Biochemist: The target is a bacterial HicA family toxin, from a type II toxin-antitoxin system. Where is the site?

Structural biologist: It spans strands and a loop, with a helix alongside. All structures and binding effects here are computed predictions, not experimental findings.

Biochemist: The target sequence is MSKKEKLLRRFLSRPTDFTWDELVSLLGGFNFNLNNSSGSSHCCFVSGDDPSKVIRTCRPHPSPILKNYQIREIIKFLEEEELLP

The starting 75-residue minibinder is NKMKKIIVKILIMIYERKEKIAARRYRRAKKQGKSKEAERNLAIHTMAVAILIKLEAILHDLEDAEEAELKKQNQ

How do they meet?

Structural biologist: The binder's first helix faces the target's Asp50, Pro51 and Ser52 loop and reaches its Arg56. The second lies across target strand residues His42, Cys44, Val54 and Arg56. Each mutant is compared with the parent, the best design so far.

Biochemist: What about alanine in place of the binder's Glu19, asparagine in place of Arg27 and serine in place of His45?

Structural biologist: That mutant scores far below the parent and has no reliable placement. In the parent, Arg27 pairs with the target's Asp50, and both it and His45 hydrogen-bond to target Ser52, which Glu19 only grazes. Shorter side chains may fall short of the loop.

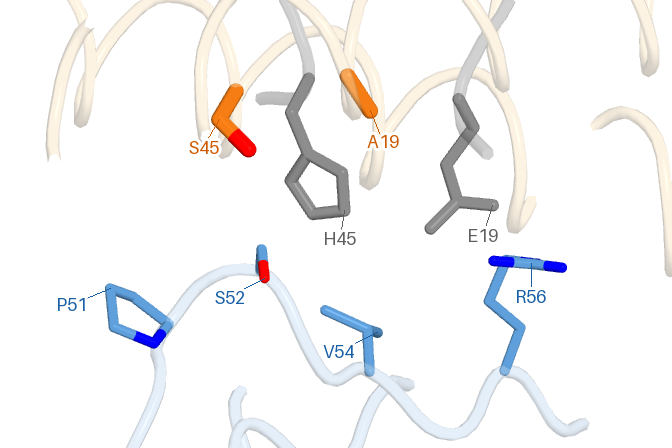
Serine in place of His45 and alanine in place of Glu19 near Ser52 and Val54, with old side chains gray, new ones orange and target residues blue. These views use one predicted model apiece and draw its polar contacts as dashes; the text follows the consensus of the predictions, so the two can differ.

Biochemist: Phenylalanine in place of Glu16, leucine in place of Glu56 and proline in place of Ala57?

Structural biologist: Predicted affinity is much lower, and the binding mode is uncertain. Both glutamates form salt bridges with the target's Arg56, which hydrophobic replacements cannot do, and proline may distort the helix beside target His42.

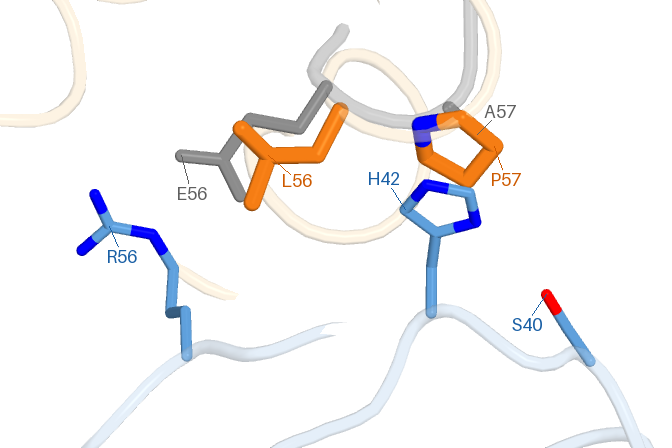
Leucine in place of Glu56 and proline in place of Ala57, overlaid on the parent's pose near His42 and Arg56.

Biochemist: Glycine in place of Ala23, phenylalanine in place of Leu42 and valine in place of Leu52?

Structural biologist: Together they are predicted to diminish binding sharply, leaving no trustworthy complex. The parent's Leu42 rests on the target's Pro51, and Leu52 on its Arg56. Reshaping both may spoil the fit, while glycine could loosen the first helix.

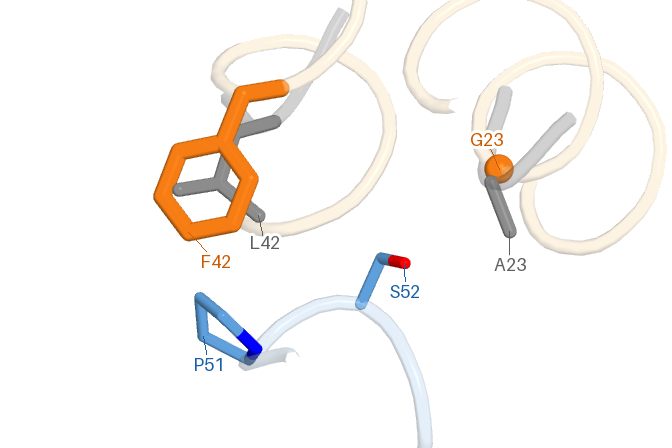
Phenylalanine in place of Leu42 and glycine in place of Ala23, near Pro51 and Ser52.

Biochemist: Tyrosine in place of Glu16, asparagine in place of Ile53 and lysine in place of Ala57?

Structural biologist: This is predicted to bind far worse, with no dependable pose. Ile53 normally covers the target's His42 and Cys44, which polar asparagine may suit poorly. Glu16's charge also goes, and lysine adds bulk near His42, so the cause is unresolved.

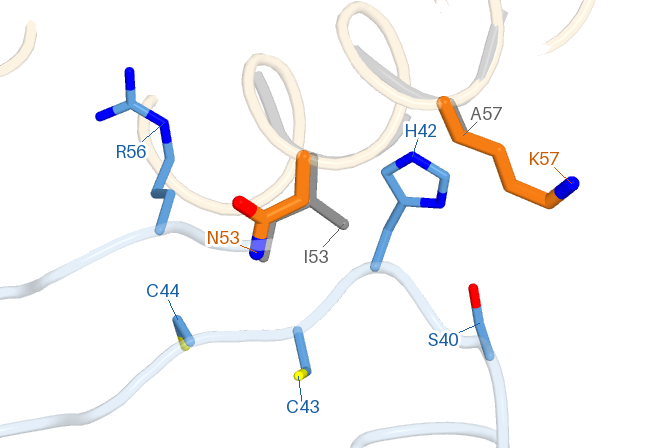
Asparagine in place of Ile53 and lysine in place of Ala57, overlaid on the parent's pose near His42 and Cys44.

Biochemist: Lysine in place of Glu16, leucine in place of Ala23 and glutamine in place of Tyr26, all on the first helix?

Structural biologist: It scores well below the parent. Lys16 puts a positive charge beside the target's Arg56, and Gln26 loses most of tyrosine's contact with target Pro51 and Ser52. These changes probably outweigh the gains, including Leu23 meeting Ser52 and Arg27 pairing with target Glu81.

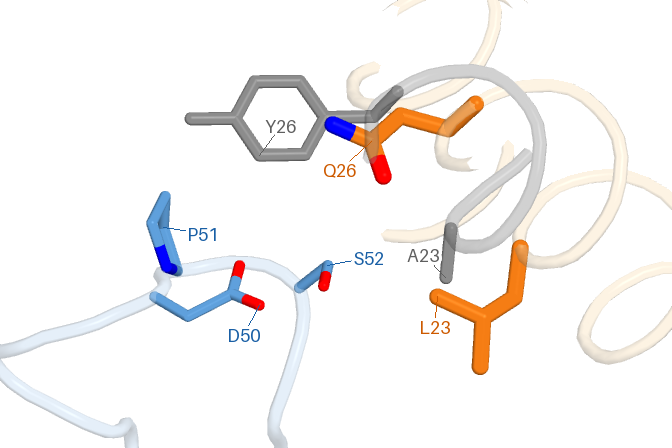
Glutamine in place of Tyr26 and leucine in place of Ala23, near Pro51 and Ser52.

Biochemist: Lysine in place of Ala23, valine in place of Ile53 and aspartate in place of Glu56?

Structural biologist: Predicted affinity is higher, and this becomes the parent. Lys23 lies against the target's Ser52, Val53 adds target Cys43 to its contacts, and Asp56 meets His42 while keeping the bridge to Arg56. Binder Arg27 gains Glu81, although Tyr26 leaves Pro51. Shorter side chains may seat the second helix more snugly, but no single swap can take the credit.

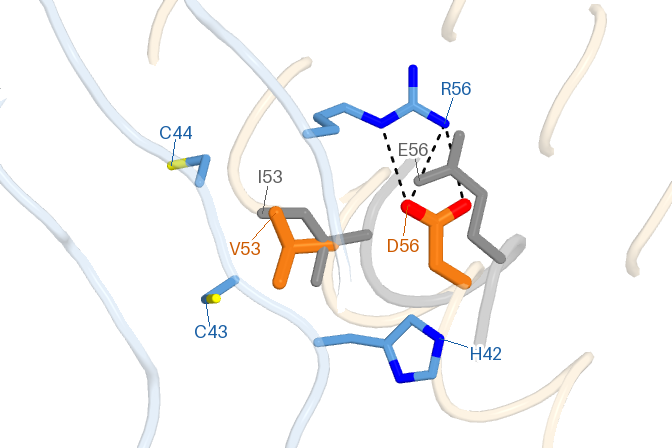
Valine in place of Ile53 and aspartate in place of Glu56, near His42, Cys43, Cys44 and Arg56.

Biochemist: Leucine in place of the new Asp56?

Structural biologist: That alone is predicted to diminish binding greatly. Leucine loses both the salt bridge to the target's Arg56 and the contact with its His42. A larger, oily side chain seems ill suited to this polar spot.

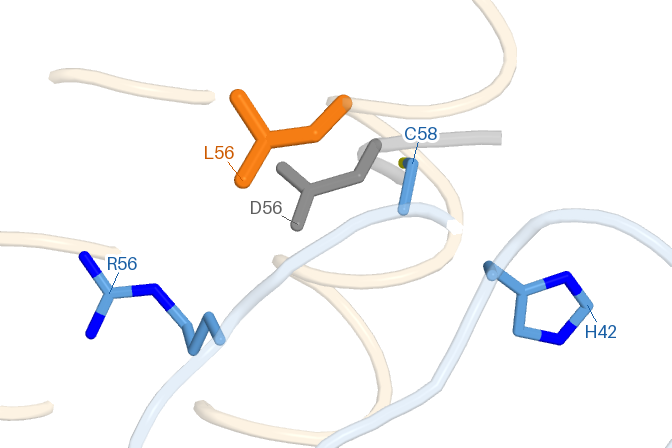
Leucine in place of Asp56, near His42 and Arg56.

Biochemist: Tryptophan in place of Tyr26?

Structural biologist: It is predicted to bind much worse. The larger ring touches more of the target loop, adding Asp50 and Pro51 to Ser52, but binder Arg27 now sits close to the target's Lys53. Repulsion between those positive charges may outweigh the extra packing.

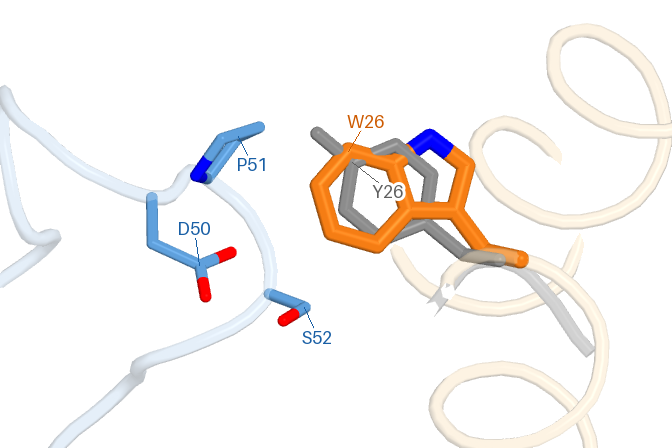
Tryptophan in place of Tyr26, near Asp50, Pro51 and Ser52.

Biochemist: Methionine in place of Val53?

Structural biologist: Predicted affinity is about the same, so valine stays. Methionine gives up the target's His42 but still covers Cys43 and Cys44, suggesting that this patch accepts more than one nonpolar shape.

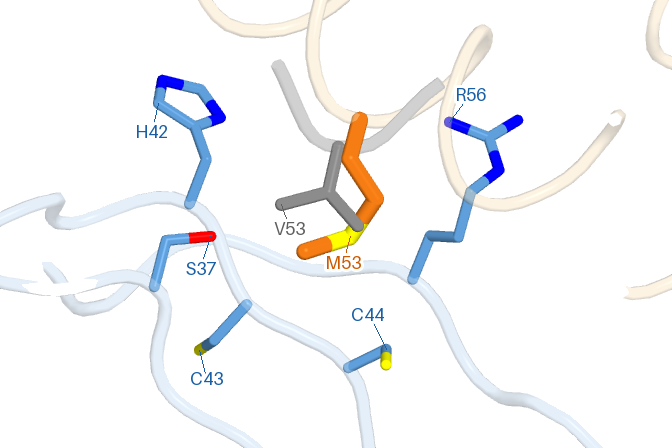
Methionine in place of Val53, near His42, Cys43 and Cys44.

Biochemist: Alanine in place of Glu16, leucine in place of Lys54 and proline in place of Asp56?

Structural biologist: The mutant scores level with the parent and is not kept. Position 54 has no lasting target contact either way. Both salt bridges to the target's Arg56 vanish, as does binder His60's contact with His42, yet Pro56 still touches His42. Compact fit at 56 may therefore matter more than charge, which would also account for the leucine result.

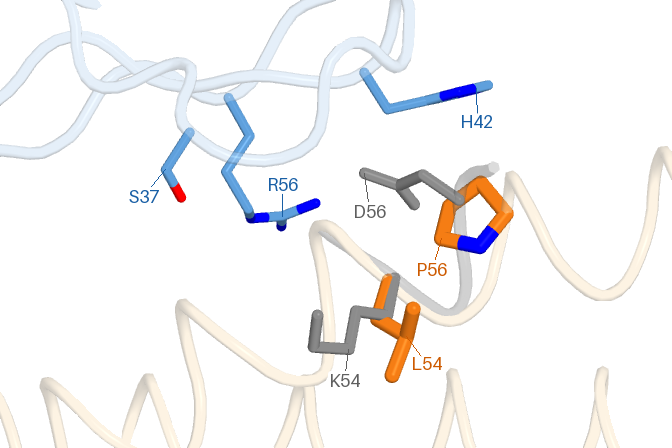
Proline in place of Asp56 and leucine in place of Lys54, with His42 and Arg56 drawn.

Biochemist: Glycine in place of His60, farther along the second helix?

Structural biologist: This swap is predicted to boost binding, and it joins the parent. His60 leans on the target's His42, whereas glycine makes no stable contact. Perhaps removing the ring relieves crowding, but the contacts alone do not explain the gain.

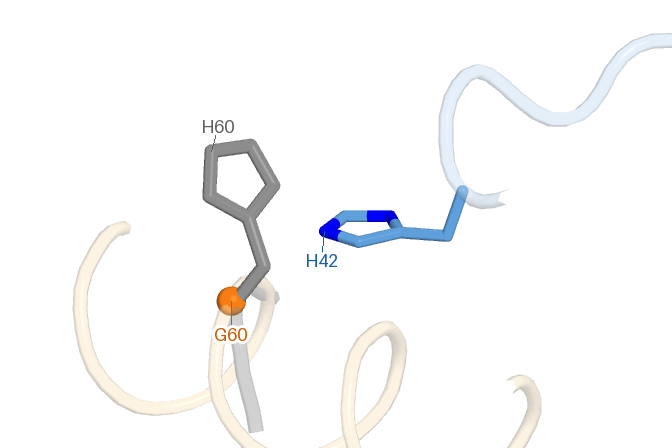
Glycine in place of His60, near His42.

Biochemist: Alanine in place of Glu37, on that same helix?

Structural biologist: Predicted binding is essentially unchanged, and the parent stands. Neither side chain engages the target, so this charge seems dispensable.

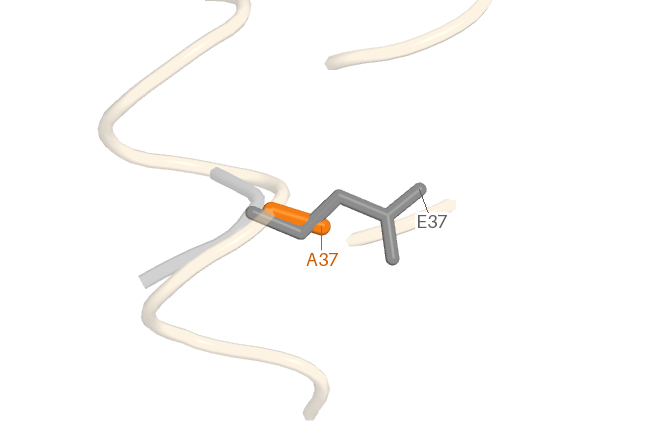
Alanine in place of Glu37, with no target residue near enough to draw.

Biochemist: Leucine in place of Ala57?

Structural biologist: That scores below the parent. Alanine sits against the target's His42, while leucine meets Cys43 instead, and binder Asp56 loses its own His42 contact. The added bulk probably disturbs a close fit.

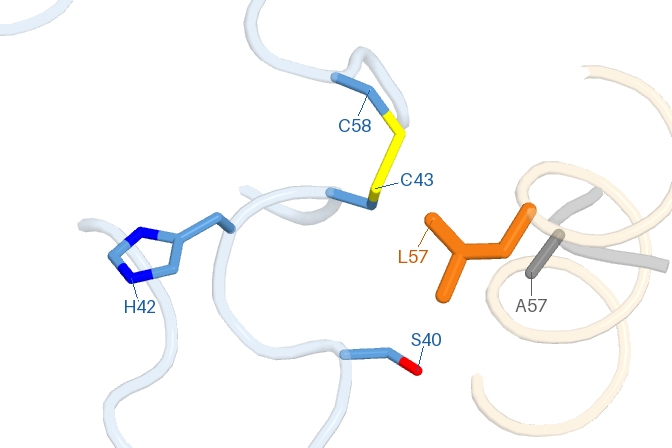
Leucine in place of Ala57, near His42 and Cys43.

Biochemist: Arginine in place of Lys72, near the binder's C-terminus?

Structural biologist: It is predicted to bind about equally well, so lysine remains. The charge is conserved, and neither residue makes a persistent target contact.

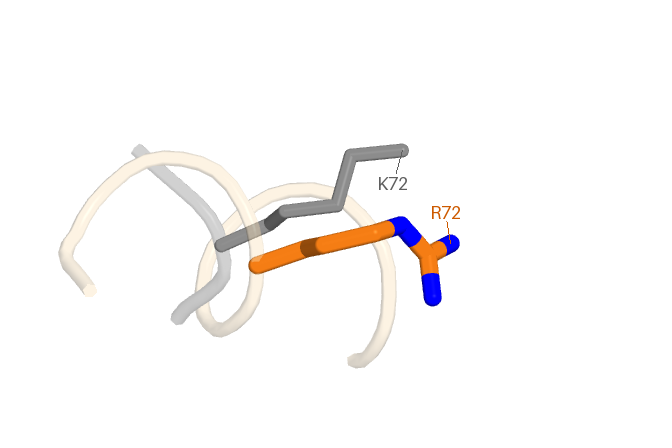
Arginine in place of Lys72, with no target residue near enough to draw.

Biochemist: Isoleucine in place of Leu52?

Structural biologist: Predicted affinity is far lower. Isoleucine still touches the target's Arg56, but binder Val53 loses Cys43, and a salt bridge that Lys23 makes to target Glu81 in the current parent disappears. Branching nearer the backbone may shift how the whole binder sits.

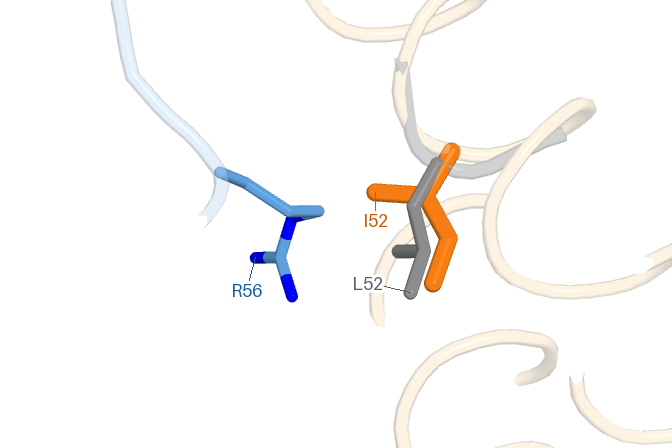
Isoleucine in place of Leu52, beside Arg56.

Biochemist: Leucine in place of Lys23, phenylalanine in place of Tyr26 and phenylalanine in place of Val49?

Structural biologist: The combination scores far below the parent, and its position on the target is uncertain. Leucine cannot pair with the target's Glu81, position 26 loses its hydroxyl near Ser52, and a ring may not fit where Val49 meets target Val54. Any of these could contribute.

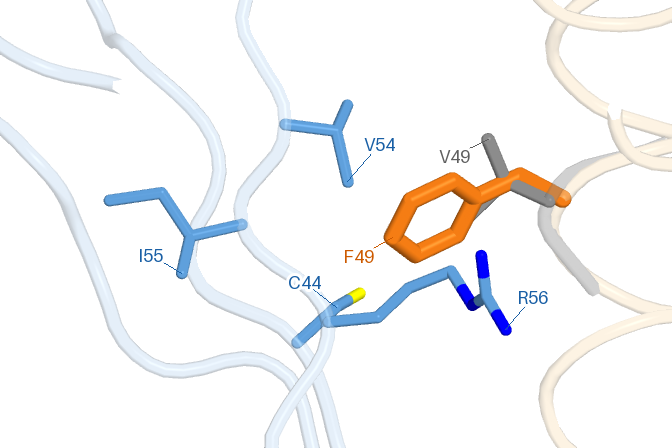
Phenylalanine in place of Val49, overlaid on the parent's pose near Cys44, Val54 and Arg56.

Biochemist: Leucine in place of Glu19, tyrosine in place of Arg27 and alanine in place of Val53?

Structural biologist: These are predicted to diminish binding severely, and no convincing pose emerges. Arg27 bridges the target's Asp50 and Glu81, which neutral tyrosine cannot replicate, and alanine offers less cover for target Cys43 and Cys44. Glu19 only brushes Ser52, so it seems a less likely cause.

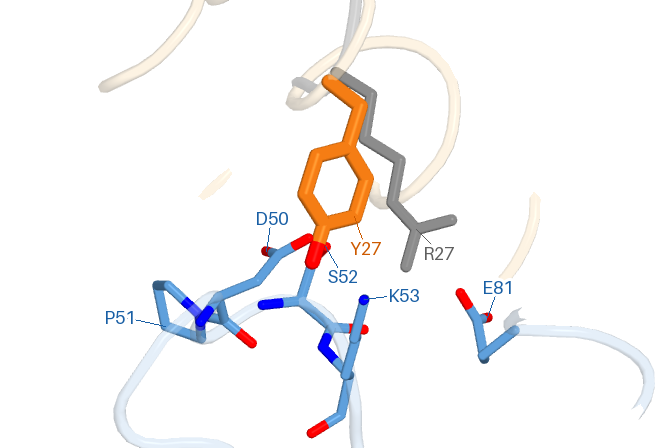
Tyrosine in place of Arg27, overlaid on the parent's pose near Asp50, Ser52 and Glu81.

Biochemist: Arginine in place of Lys31, isoleucine in place of Val53 and lysine in place of Asp61?

Structural biologist: Predicted affinity hardly moves, and the parent is retained. Positions 31 and 61 stay out of regular contact, while Ile53 trades the target's Cys43 for His42 and keeps Cys44. That suggests valine is not the main source of the earlier three-swap gain.

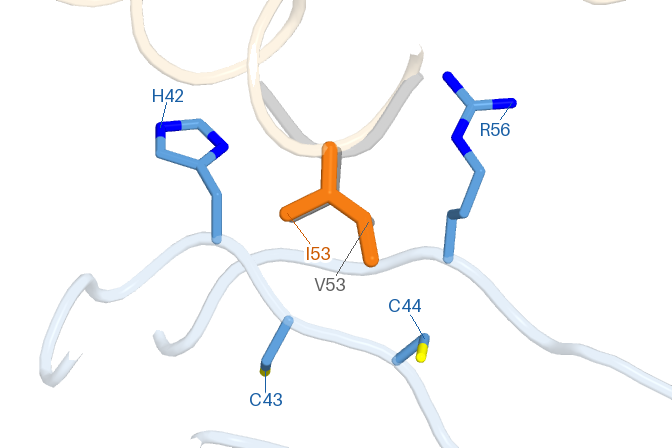
Isoleucine in place of Val53, near His42, Cys43 and Cys44.

Biochemist: Serine in place of Glu16, aspartate in place of Glu19 and phenylalanine in place of Leu52?

Structural biologist: This mutant is predicted to bind far worse and cannot be placed reliably. Glu16 and Leu52 both engage the target's Arg56 in the parent. Since one mutant tolerates losing Glu16 and even isoleucine is costly at 52, I suspect the phenylalanine, though it is not isolated.

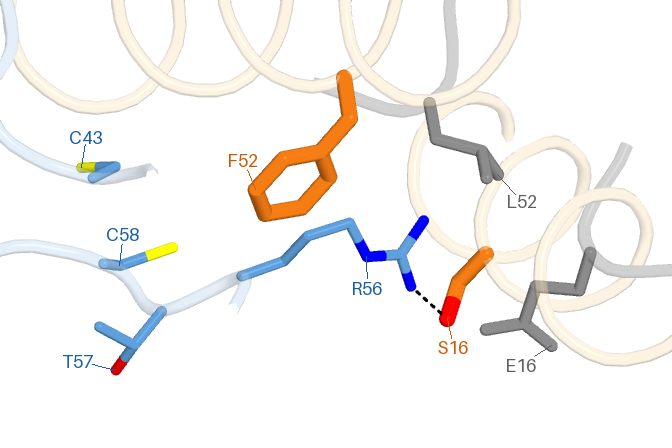
Phenylalanine in place of Leu52 and serine in place of Glu16, near Cys43 and Arg56.

Biochemist: Which design is best overall?

Structural biologist: The one carrying Lys23, Val53, Asp56 and Gly60. It scores far above the start, and its predicted interface is confident. Its sequence is NKMKKIIVKILIMIYERKEKIAKRRYRRAKKQGKSKEAERNLAIHTMAVAILVKLDAILGDLEDAEEAELKKQNQ

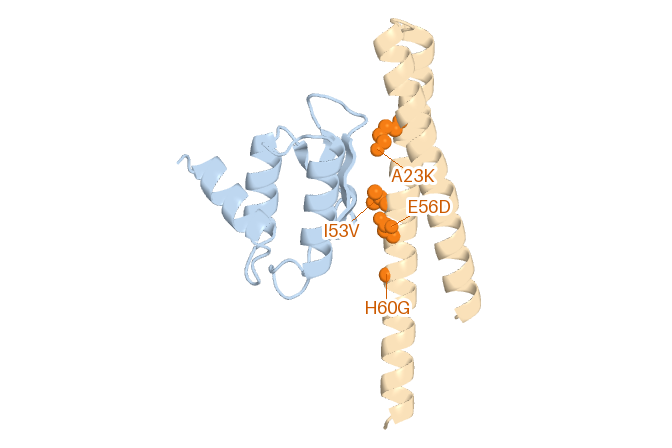
The final complex, with the target pale blue, the binder pale orange and side chains that differ from the start as orange spheres.

Biochemist: So what does this target want from a binder?

Structural biologist: Around the target's loop, the predictions favor positive side chains: binder Arg27 for Asp50 and Glu81, and Lys23 for Glu81. Tyr26 and hydrogen-bonding His45 meet its Ser52, while Leu42 covers its Pro51. Most of these are supported only by contacts and combined swaps.

Along the strands, they favor closely fitting nonpolar residues: Val49 on the target's Val54, leucine specifically at 52 against Arg56, and valine, isoleucine or methionine at 53 over Cys44. Near target His42, they favor small residues, namely Asp56, Ala57 and Gly60. Glu16 and Asp56 complement Arg56, although those bridges are not always needed.

They disfavor tryptophan at 26, isoleucine at 52, leucine at 56 or 57 and, more tentatively, positive charge close to the target's Lys53 or Arg56.